# Side-chain replacements in a minibinder against a general stress protein

The target was a general stress protein with an FMN-binding split barrel domain. The site spanned strands, loops and helices, with an aromatic patch set among polar and charged side chains.

Target sequence: MKFLKYSSLLVIVILFSSTHANTQEKKASKSNNKTLIQAAKEIMQNAKTCALITVDDKGIARVRTMDPFPPKENLIVWFGTNSNSRKVKQIQENNNVTLYYEDPDKTGYVTIYGIATIVNDVTEKEKHWKTKWKDFYPNYPKDYTLIKVIPKWMEVVSETRGILGDTKTWKPQKVTF

Starting binder, 69 residues: MTIEEILKKLGLDKEKTEIAKRSKGYFLFYKRDGEEYIAYVDFNANIKKLFKVSDLSKEDLLMFRMINQ

Modelled complex:
Amino acid sequence: MKFLKYSSLLVIVILFSSTHANTQEKKASKSNNKTLIQAAKEIMQNAKTCALITVDDKGIARVRTMDPFPPKENLIVWFGTNSNSRKVKQIQENNNVTLYYEDPDKTGYVTIYGIATIVNDVTEKEKHWKTKWKDFYPNYPKDYTLIKVIPKWMEVVSETRGILGDTKTWKPQKVTF
Amino acid sequence: MTIEEILKKLGLDKEKTEIAKRSKGYFLFYKRDGEEYIAYVDFNANIKKLFKVSDLSKEDLLMFRMINQ
């Protein structure tokens, strides 16, 4: 009776910590990467703007709205900004950034955790330019800094697309690049 | 000229003026006579561009602010 109790309890503990559940969650996540990336791209295109989070020299998260170019393949994001802005100095000192996009219908979001790089190449700066911006950058190409964000990973939630978090941990579905 | 000298010449109060530095001048965001303005001025206090904020779209006003954050 005591031995059967401990054997039954041990079996229950093994089942609750089952590697089958972790394996299925891991396999399902990887099999959905294309779907997750497409959903994230659509949300980012719908949102048009994003929050850019940088880290300052005191380790404090700093946040502002950005008007990035539409996302590229693998969710690479480009944006231009004033060369003398605080965000440029912060990126030069710590290139870890976060981008946050909210779906306009409030049913989903995308968070991009990435590396920001300042791009000095003239051809890339010309590609990443809008004619309207002459009013904002009267001395272009001076005072114009182009930034490229390469994602390390992203998280996505979309209720309308059935892309929900893990029911046990509440972690959003994730793609690592 | 220093930014302080430019502001004095333009009759602007530093405490009530937002200043965004550029390589050849400043963007100044200020109020005058009940109106809001965005001016681009050079280092000699010459106004090179002047925008009345009421004439700007909301998108353009936001853009002027975003790029300096």

All structures and effects on binding described here were computed, and none was tested experimentally.

In the starting model, binder residues 21–24 lay along target Asn82, Asn84, Asn139, Lys142 and Asp143. The binder's sheet met target Asp135 and Pro138, while its second helix covered target Trp133, Phe136 and Tyr137. Each design was made from the current lead, initially this starting binder, and compared with it.

## p.Asp33Asn and p.Asp60Thr

Together, these replacements were predicted to be neutral, and the lead stayed unchanged. Binder loop position 33 had no stable target contact either way. In the second helix, Thr60 gave up the aspartate's salt bridge to target Lys132 but still rested on target Phe136, suggesting that the bridge was dispensable.

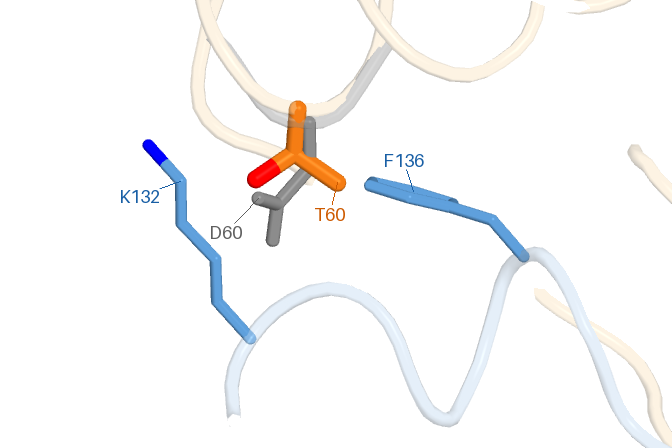
The p.Asp60Thr replacement near target Lys132 and Phe136, with the old side chain gray, the new one orange and target residues blue. In every panel, a dashed line is a polar contact in that particular model; only those that persist from model to model count as bonds in the text.

## p.Ser23Asn, p.Lys24Arg and p.Met63Phe

This design was much less likely to bind, by the model. Binder Ser23 had hydrogen-bonded to target Asp143, Lys24 had lain against target Asn139 and Lys142, and Met63 against target Trp133 and Phe136. No reliable pose emerged to show which larger side chain was responsible.

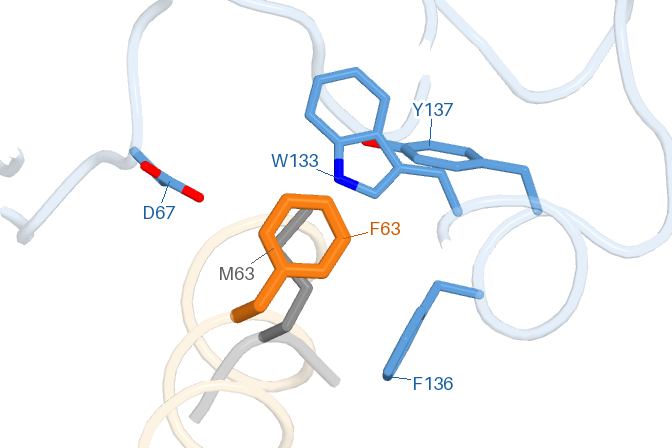
The p.Met63Phe replacement with target Asp67, Trp133, Phe136 and Tyr137.

## p.Lys49Met and p.Phe51Leu

The pair was computed to be unfavorable. Both positions, on the binder's fourth strand, had engaged target Asp135, the lysine by a salt bridge and the phenylalanine by packing. Methionine cannot supply that charge, a plausible cost, although the new pose was uncertain.

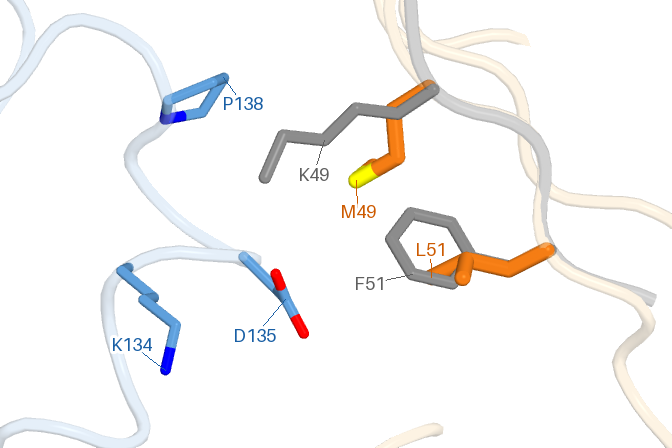
The p.Lys49Met and p.Phe51Leu replacements with target Lys134, Asp135 and Pro138.

## p.Lys21Ile and p.Asn68Glu

These replacements were predicted to impair binding severely. Binder Lys21 had made a backbone hydrogen bond to target Asn84, and Asn68 a hydrogen bond to target Asn82. Glutamate is longer than asparagine and lacks its donor group, but the model gave no dependable placement to test that explanation.

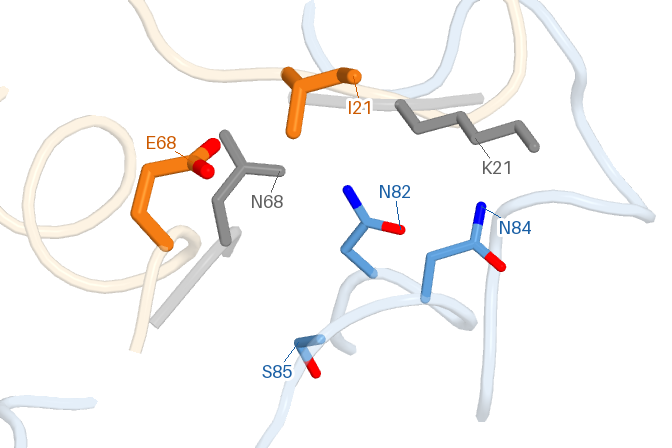
The p.Asn68Glu and p.Lys21Ile replacements with target Asn82, Asn84 and Ser85.

## p.Tyr40Val, p.Phe51Tyr and p.Ile67His

The combination was predicted to be strongly deleterious. Binder Tyr40 had covered target Pro138 and hydrogen-bonded to target Asn139, while Ile67 had nestled against target Phe136 and Tyr137. A shorter residue at 40 and more polar ones at 51 and 67 could each have hurt, and the pose was left unresolved.

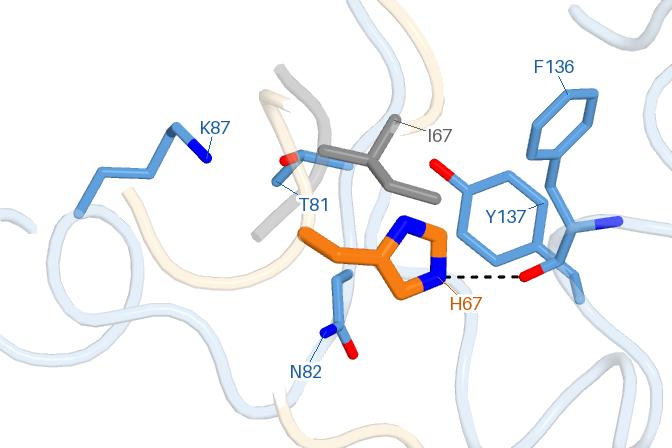
The p.Ile67His replacement with target Thr81, Asn82, Lys87, Phe136 and Tyr137.

## p.Phe51Met and p.Phe64Ser

By the model, this design was less likely to bind. Both binder rings had leaned on target Asp135, and Phe64 also on target Phe136. Losing aromatic surface probably mattered, though the complex could not be modeled with confidence.

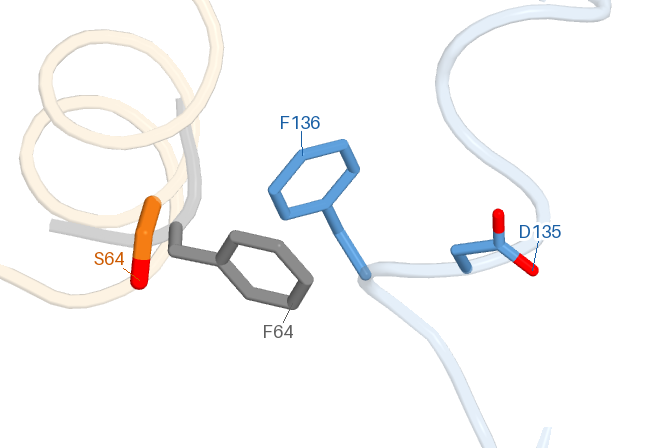
The p.Phe64Ser replacement with target Asp135 and Phe136.

## p.Lys21Glu and p.Arg22Met

These first-strand replacements were predicted to be beneficial, and the design became the current lead. The backbone hydrogen bond from binder position 21 moved from target Asn84 to Asn82, and Met22 kept the arginine's packing against target Asn82 and Asp143. Binder Ser23 gained contact with target Lys142, while Asp60 lost its salt bridge. Shedding positive charge may have suited a site bearing several basic residues.

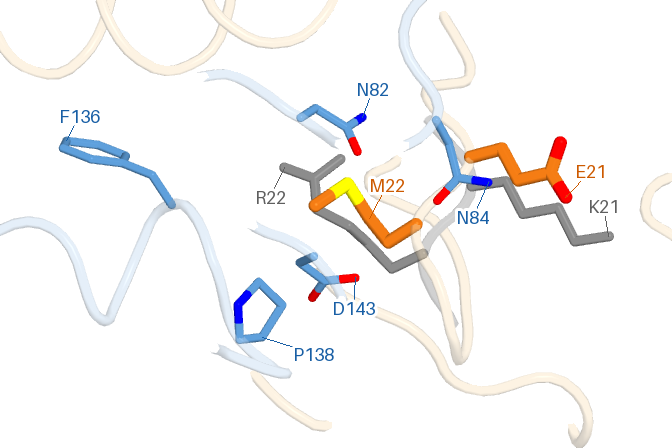
The p.Arg22Met and p.Lys21Glu replacements with target Asn82, Asn84 and Asp143.

## p.Lys24Arg and p.Asp60Gly

The model found this pair unfavorable. Binder Arg24 still touched target Asn139 but brought its positive charge close to target Lys142, and Gly60 scarcely reached target Phe136. Repulsion, lost packing or both could account for the result.

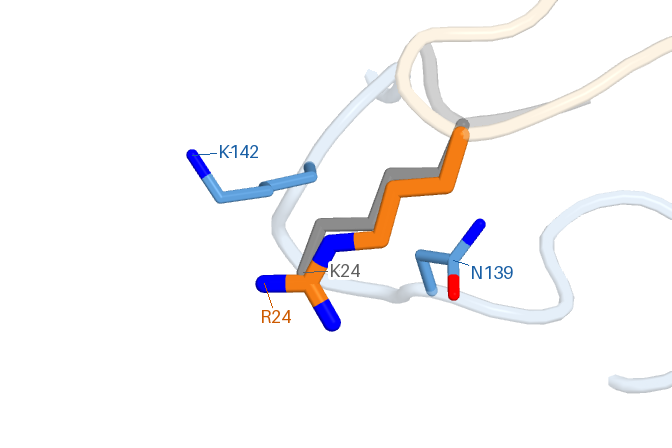
The p.Lys24Arg replacement with target Asn139 and Lys142.

## p.Asp60Trp and p.Ile67Tyr

This design was predicted to impair binding. Binder Trp60 added a hydrogen bond to target Asp135, and Tyr67 bonded to target Asp67 and Trp133. However, position 67 lost its backbone bonds to target Thr81 and Lys87 and its packing on target Tyr137, and binder Lys49 lost its salt bridge. The bulky rings apparently disrupted more than they added.

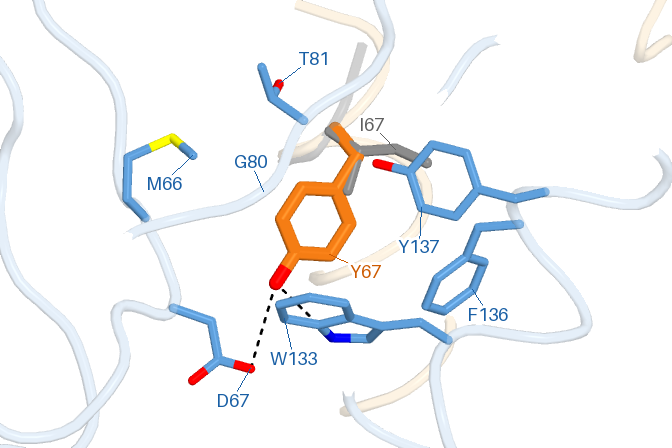
The p.Ile67Tyr replacement with target Asp67, Thr81, Trp133, Phe136 and Tyr137.

## p.Glu21Met, p.Lys49Arg and p.Asp60Glu

The predicted effect was deleterious. Binder Met21 kept the backbone bond to target Asn82, and Glu60 stayed on target Phe136. Arg49, though still positive, only grazed target Asp135, making the lost salt bridge the most visible candidate for the cost.

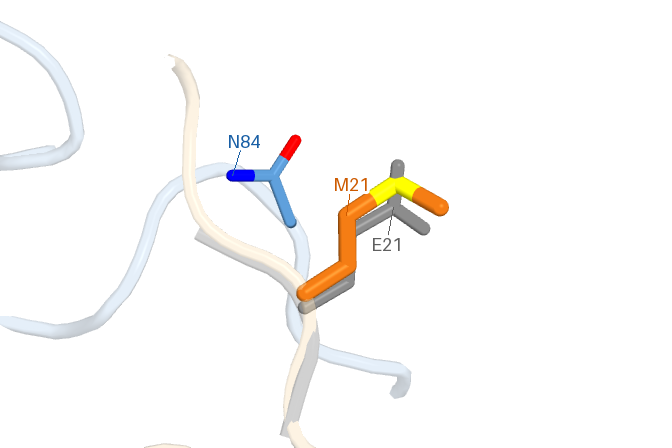
The p.Glu21Met replacement beside target Asn84.

## p.Met63Phe and p.Gln69Asp

These replacements were predicted to improve binding, and both passed into the new lead. Binder Phe63 took over the methionine's contacts with target Trp133 and Phe136, placing a ring among aromatics. At the C-terminus, glutamine had merely packed against target Arg64, whereas Asp69 added salt bridges to target Arg64 and Arg86 and a backbone bond to target Lys87. Phe63's presence here suggested that the earlier design containing it had suffered from its loop replacements.

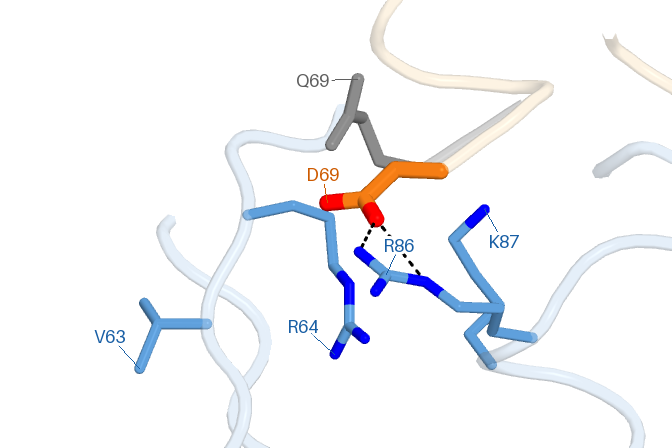
The p.Gln69Asp replacement with target Arg64, Arg86 and Lys87.

## p.Asp60Thr, p.Leu62Met and p.Phe64Trp

This second-helix trio was computed to be favorable and became the current lead. Binder Thr60 and Trp64 both stayed on target Phe136, and Met62 brushed target Thr65, where leucine had made no lasting contact. The broader indole may have covered the aromatic patch better, but the contacts changed too little to assign credit.

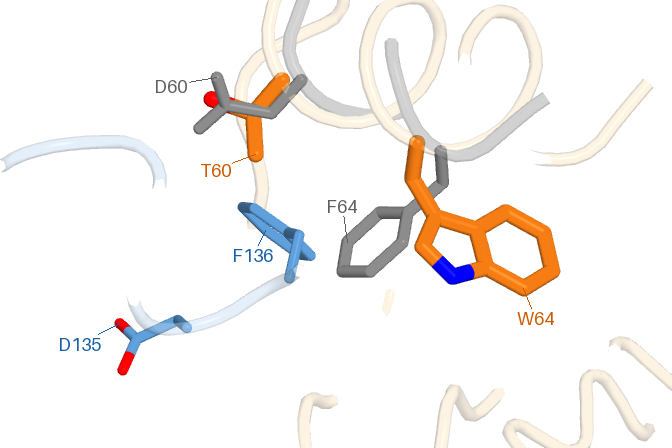
The p.Phe64Trp and p.Asp60Thr replacements with target Asp135 and Phe136.

## p.Met22Ile and p.Lys24His

The model made this design far less likely to bind. Binder His24 kept contact with target Asn139, but Ile22 left target Asn82 for Pro138, and neighboring Glu21 lost its hold on target Asn82 and Asn84. The branched isoleucine may have displaced the strand.

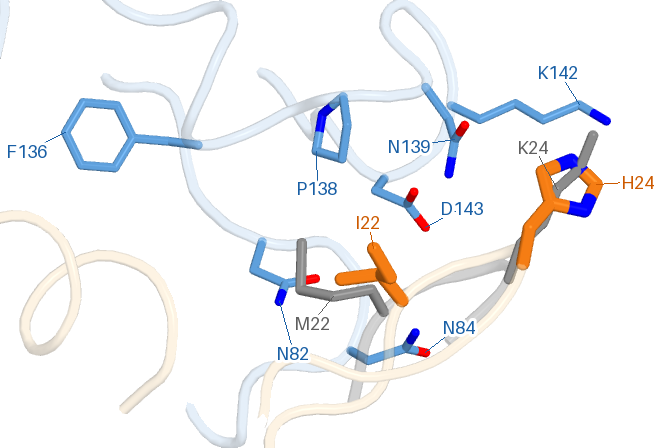
The p.Met22Ile and p.Lys24His replacements with target Asn82, Pro138, Asn139 and Asp143.

## p.Phe27Met and p.Asp69Ser

The predicted effect was neutral, so the lead was retained. On the binder's second strand, Met27 kept contact with target Phe136 but not Pro138, which binder Met22 now reached. Ser69 lost the salt bridge to target Arg86 yet preserved the backbone bond to target Lys87, so an acidic side chain there did not appear essential.

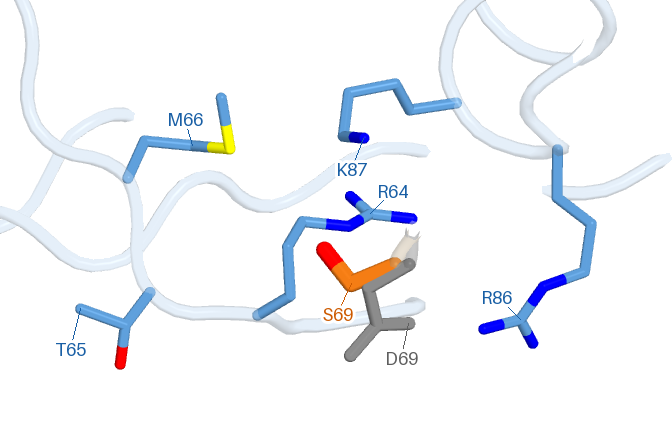
The p.Asp69Ser replacement with target Arg64, Arg86 and Lys87.

## p.Ser23Asn and p.Tyr40Phe

This pair was predicted to be deleterious. Binder Asn23 kept the backbone bond to target Asp143 but lost the serine's side-chain bond. Phe40 still covered target Pro138 but could not hydrogen-bond to target Asn139. Either missing hydroxyl might explain the decline.

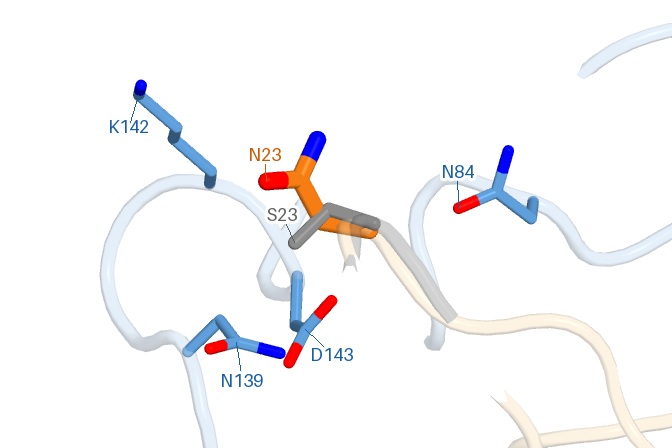
The p.Ser23Asn replacement with target Asn139, Lys142 and Asp143.

## p.Phe51Lys and p.Asn68His

These replacements were computed to be highly unfavorable. Binder Lys51 gained a salt bridge to target Asp135 but abandoned target Phe136. His68 still bonded to target Asn82 and now packed against it, while binder Glu21 and Met22 lost contact with that residue, perhaps crowded out by the ring.

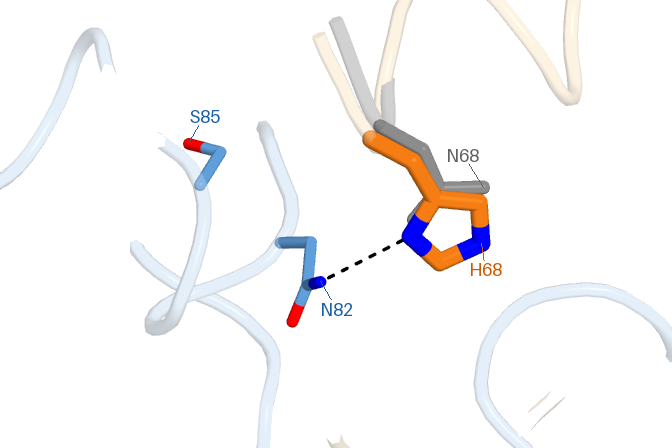
The p.Asn68His replacement with target Asn82 and Ser85.

## p.Glu21Thr, p.Phe27Asn and p.Met62Thr

Binding was predicted to be greatly impaired. Binder Thr21 preserved the glutamate's contacts, and Thr62 lost only a glancing one. Asn27, however, no longer reached target Phe136 or Pro138. Since methionine had been tolerated there, the loss of nonpolar bulk was the likeliest cause.

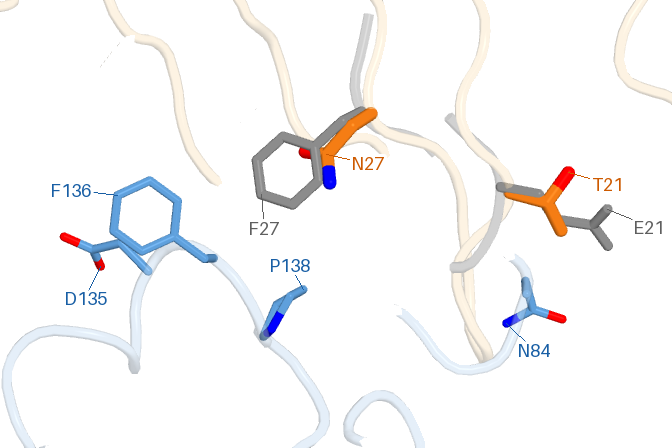
The p.Glu21Thr and p.Phe27Asn replacements with target Asn84, Phe136 and Pro138.

## p.Met22Asp and p.Phe27Tyr

This design was far less likely to bind, by the model, and yielded no trustworthy pose. Binder Asp22 would put a negative charge where methionine had touched target Asp143, and Tyr27 would bring a hydroxyl toward target Phe136 and Pro138. Both explanations remained conjectural.

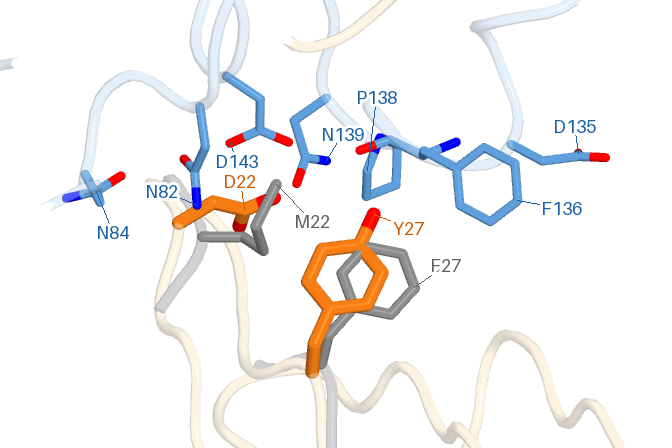
The p.Met22Asp and p.Phe27Tyr variant laid onto the earlier design's pose, with target Asn82, Phe136, Pro138 and Asp143.

## The resulting binder and its site

The best design carried p.Lys21Glu, p.Arg22Met, p.Asp60Thr, p.Leu62Met, p.Met63Phe, p.Phe64Trp and p.Gln69Asp. Its interface was modeled confidently, and it was predicted to be far more likely to bind than the starting design.

Final sequence: MTIEEILKKLGLDKEKTEIAEMSKGYFLFYKRDGEEYIAYVDFNANIKKLFKVSDLSKETLMFWRMIND

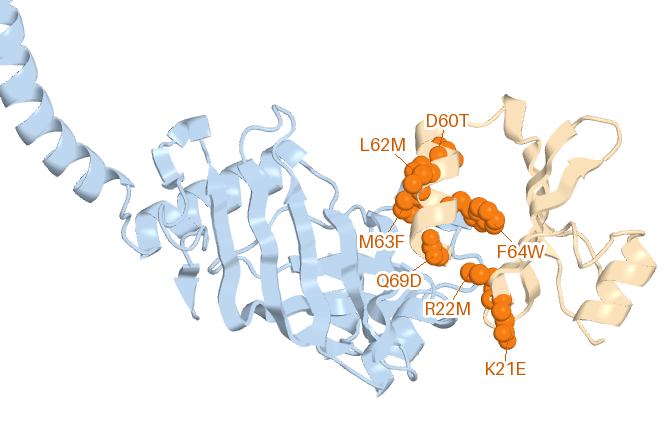
The final complex, with the target pale blue, the binder pale orange and side chains differing from the start as orange spheres.

Because replacements came in groups, the preferences at individual positions were inferences. The predictions favored nonpolar cover for the target's Trp133, Phe136, Tyr137 and Pro138: aromatics at binder positions 51, 63 and 64, isoleucine at 67, and phenylalanine or methionine at 27. Around that core, they favored binder Ser23 against target Asp143, Tyr40 against target Asn139, and Lys49 against target Asp135. Binder Glu21, Met22, Asn68 and the backbone of Ile67 together enclosed target Asn82. Threonine sufficed at binder position 60, and aspartate at 69 complemented the target's arginines, although serine was tolerated.

The predictions argued against polar side chains at binder position 27, branching or negative charge at 22, arginine at 24, and larger residues at 23, 67 or 68. New hydrogen bonds and salt bridges did not pay when the existing packing and backbone bonds were lost.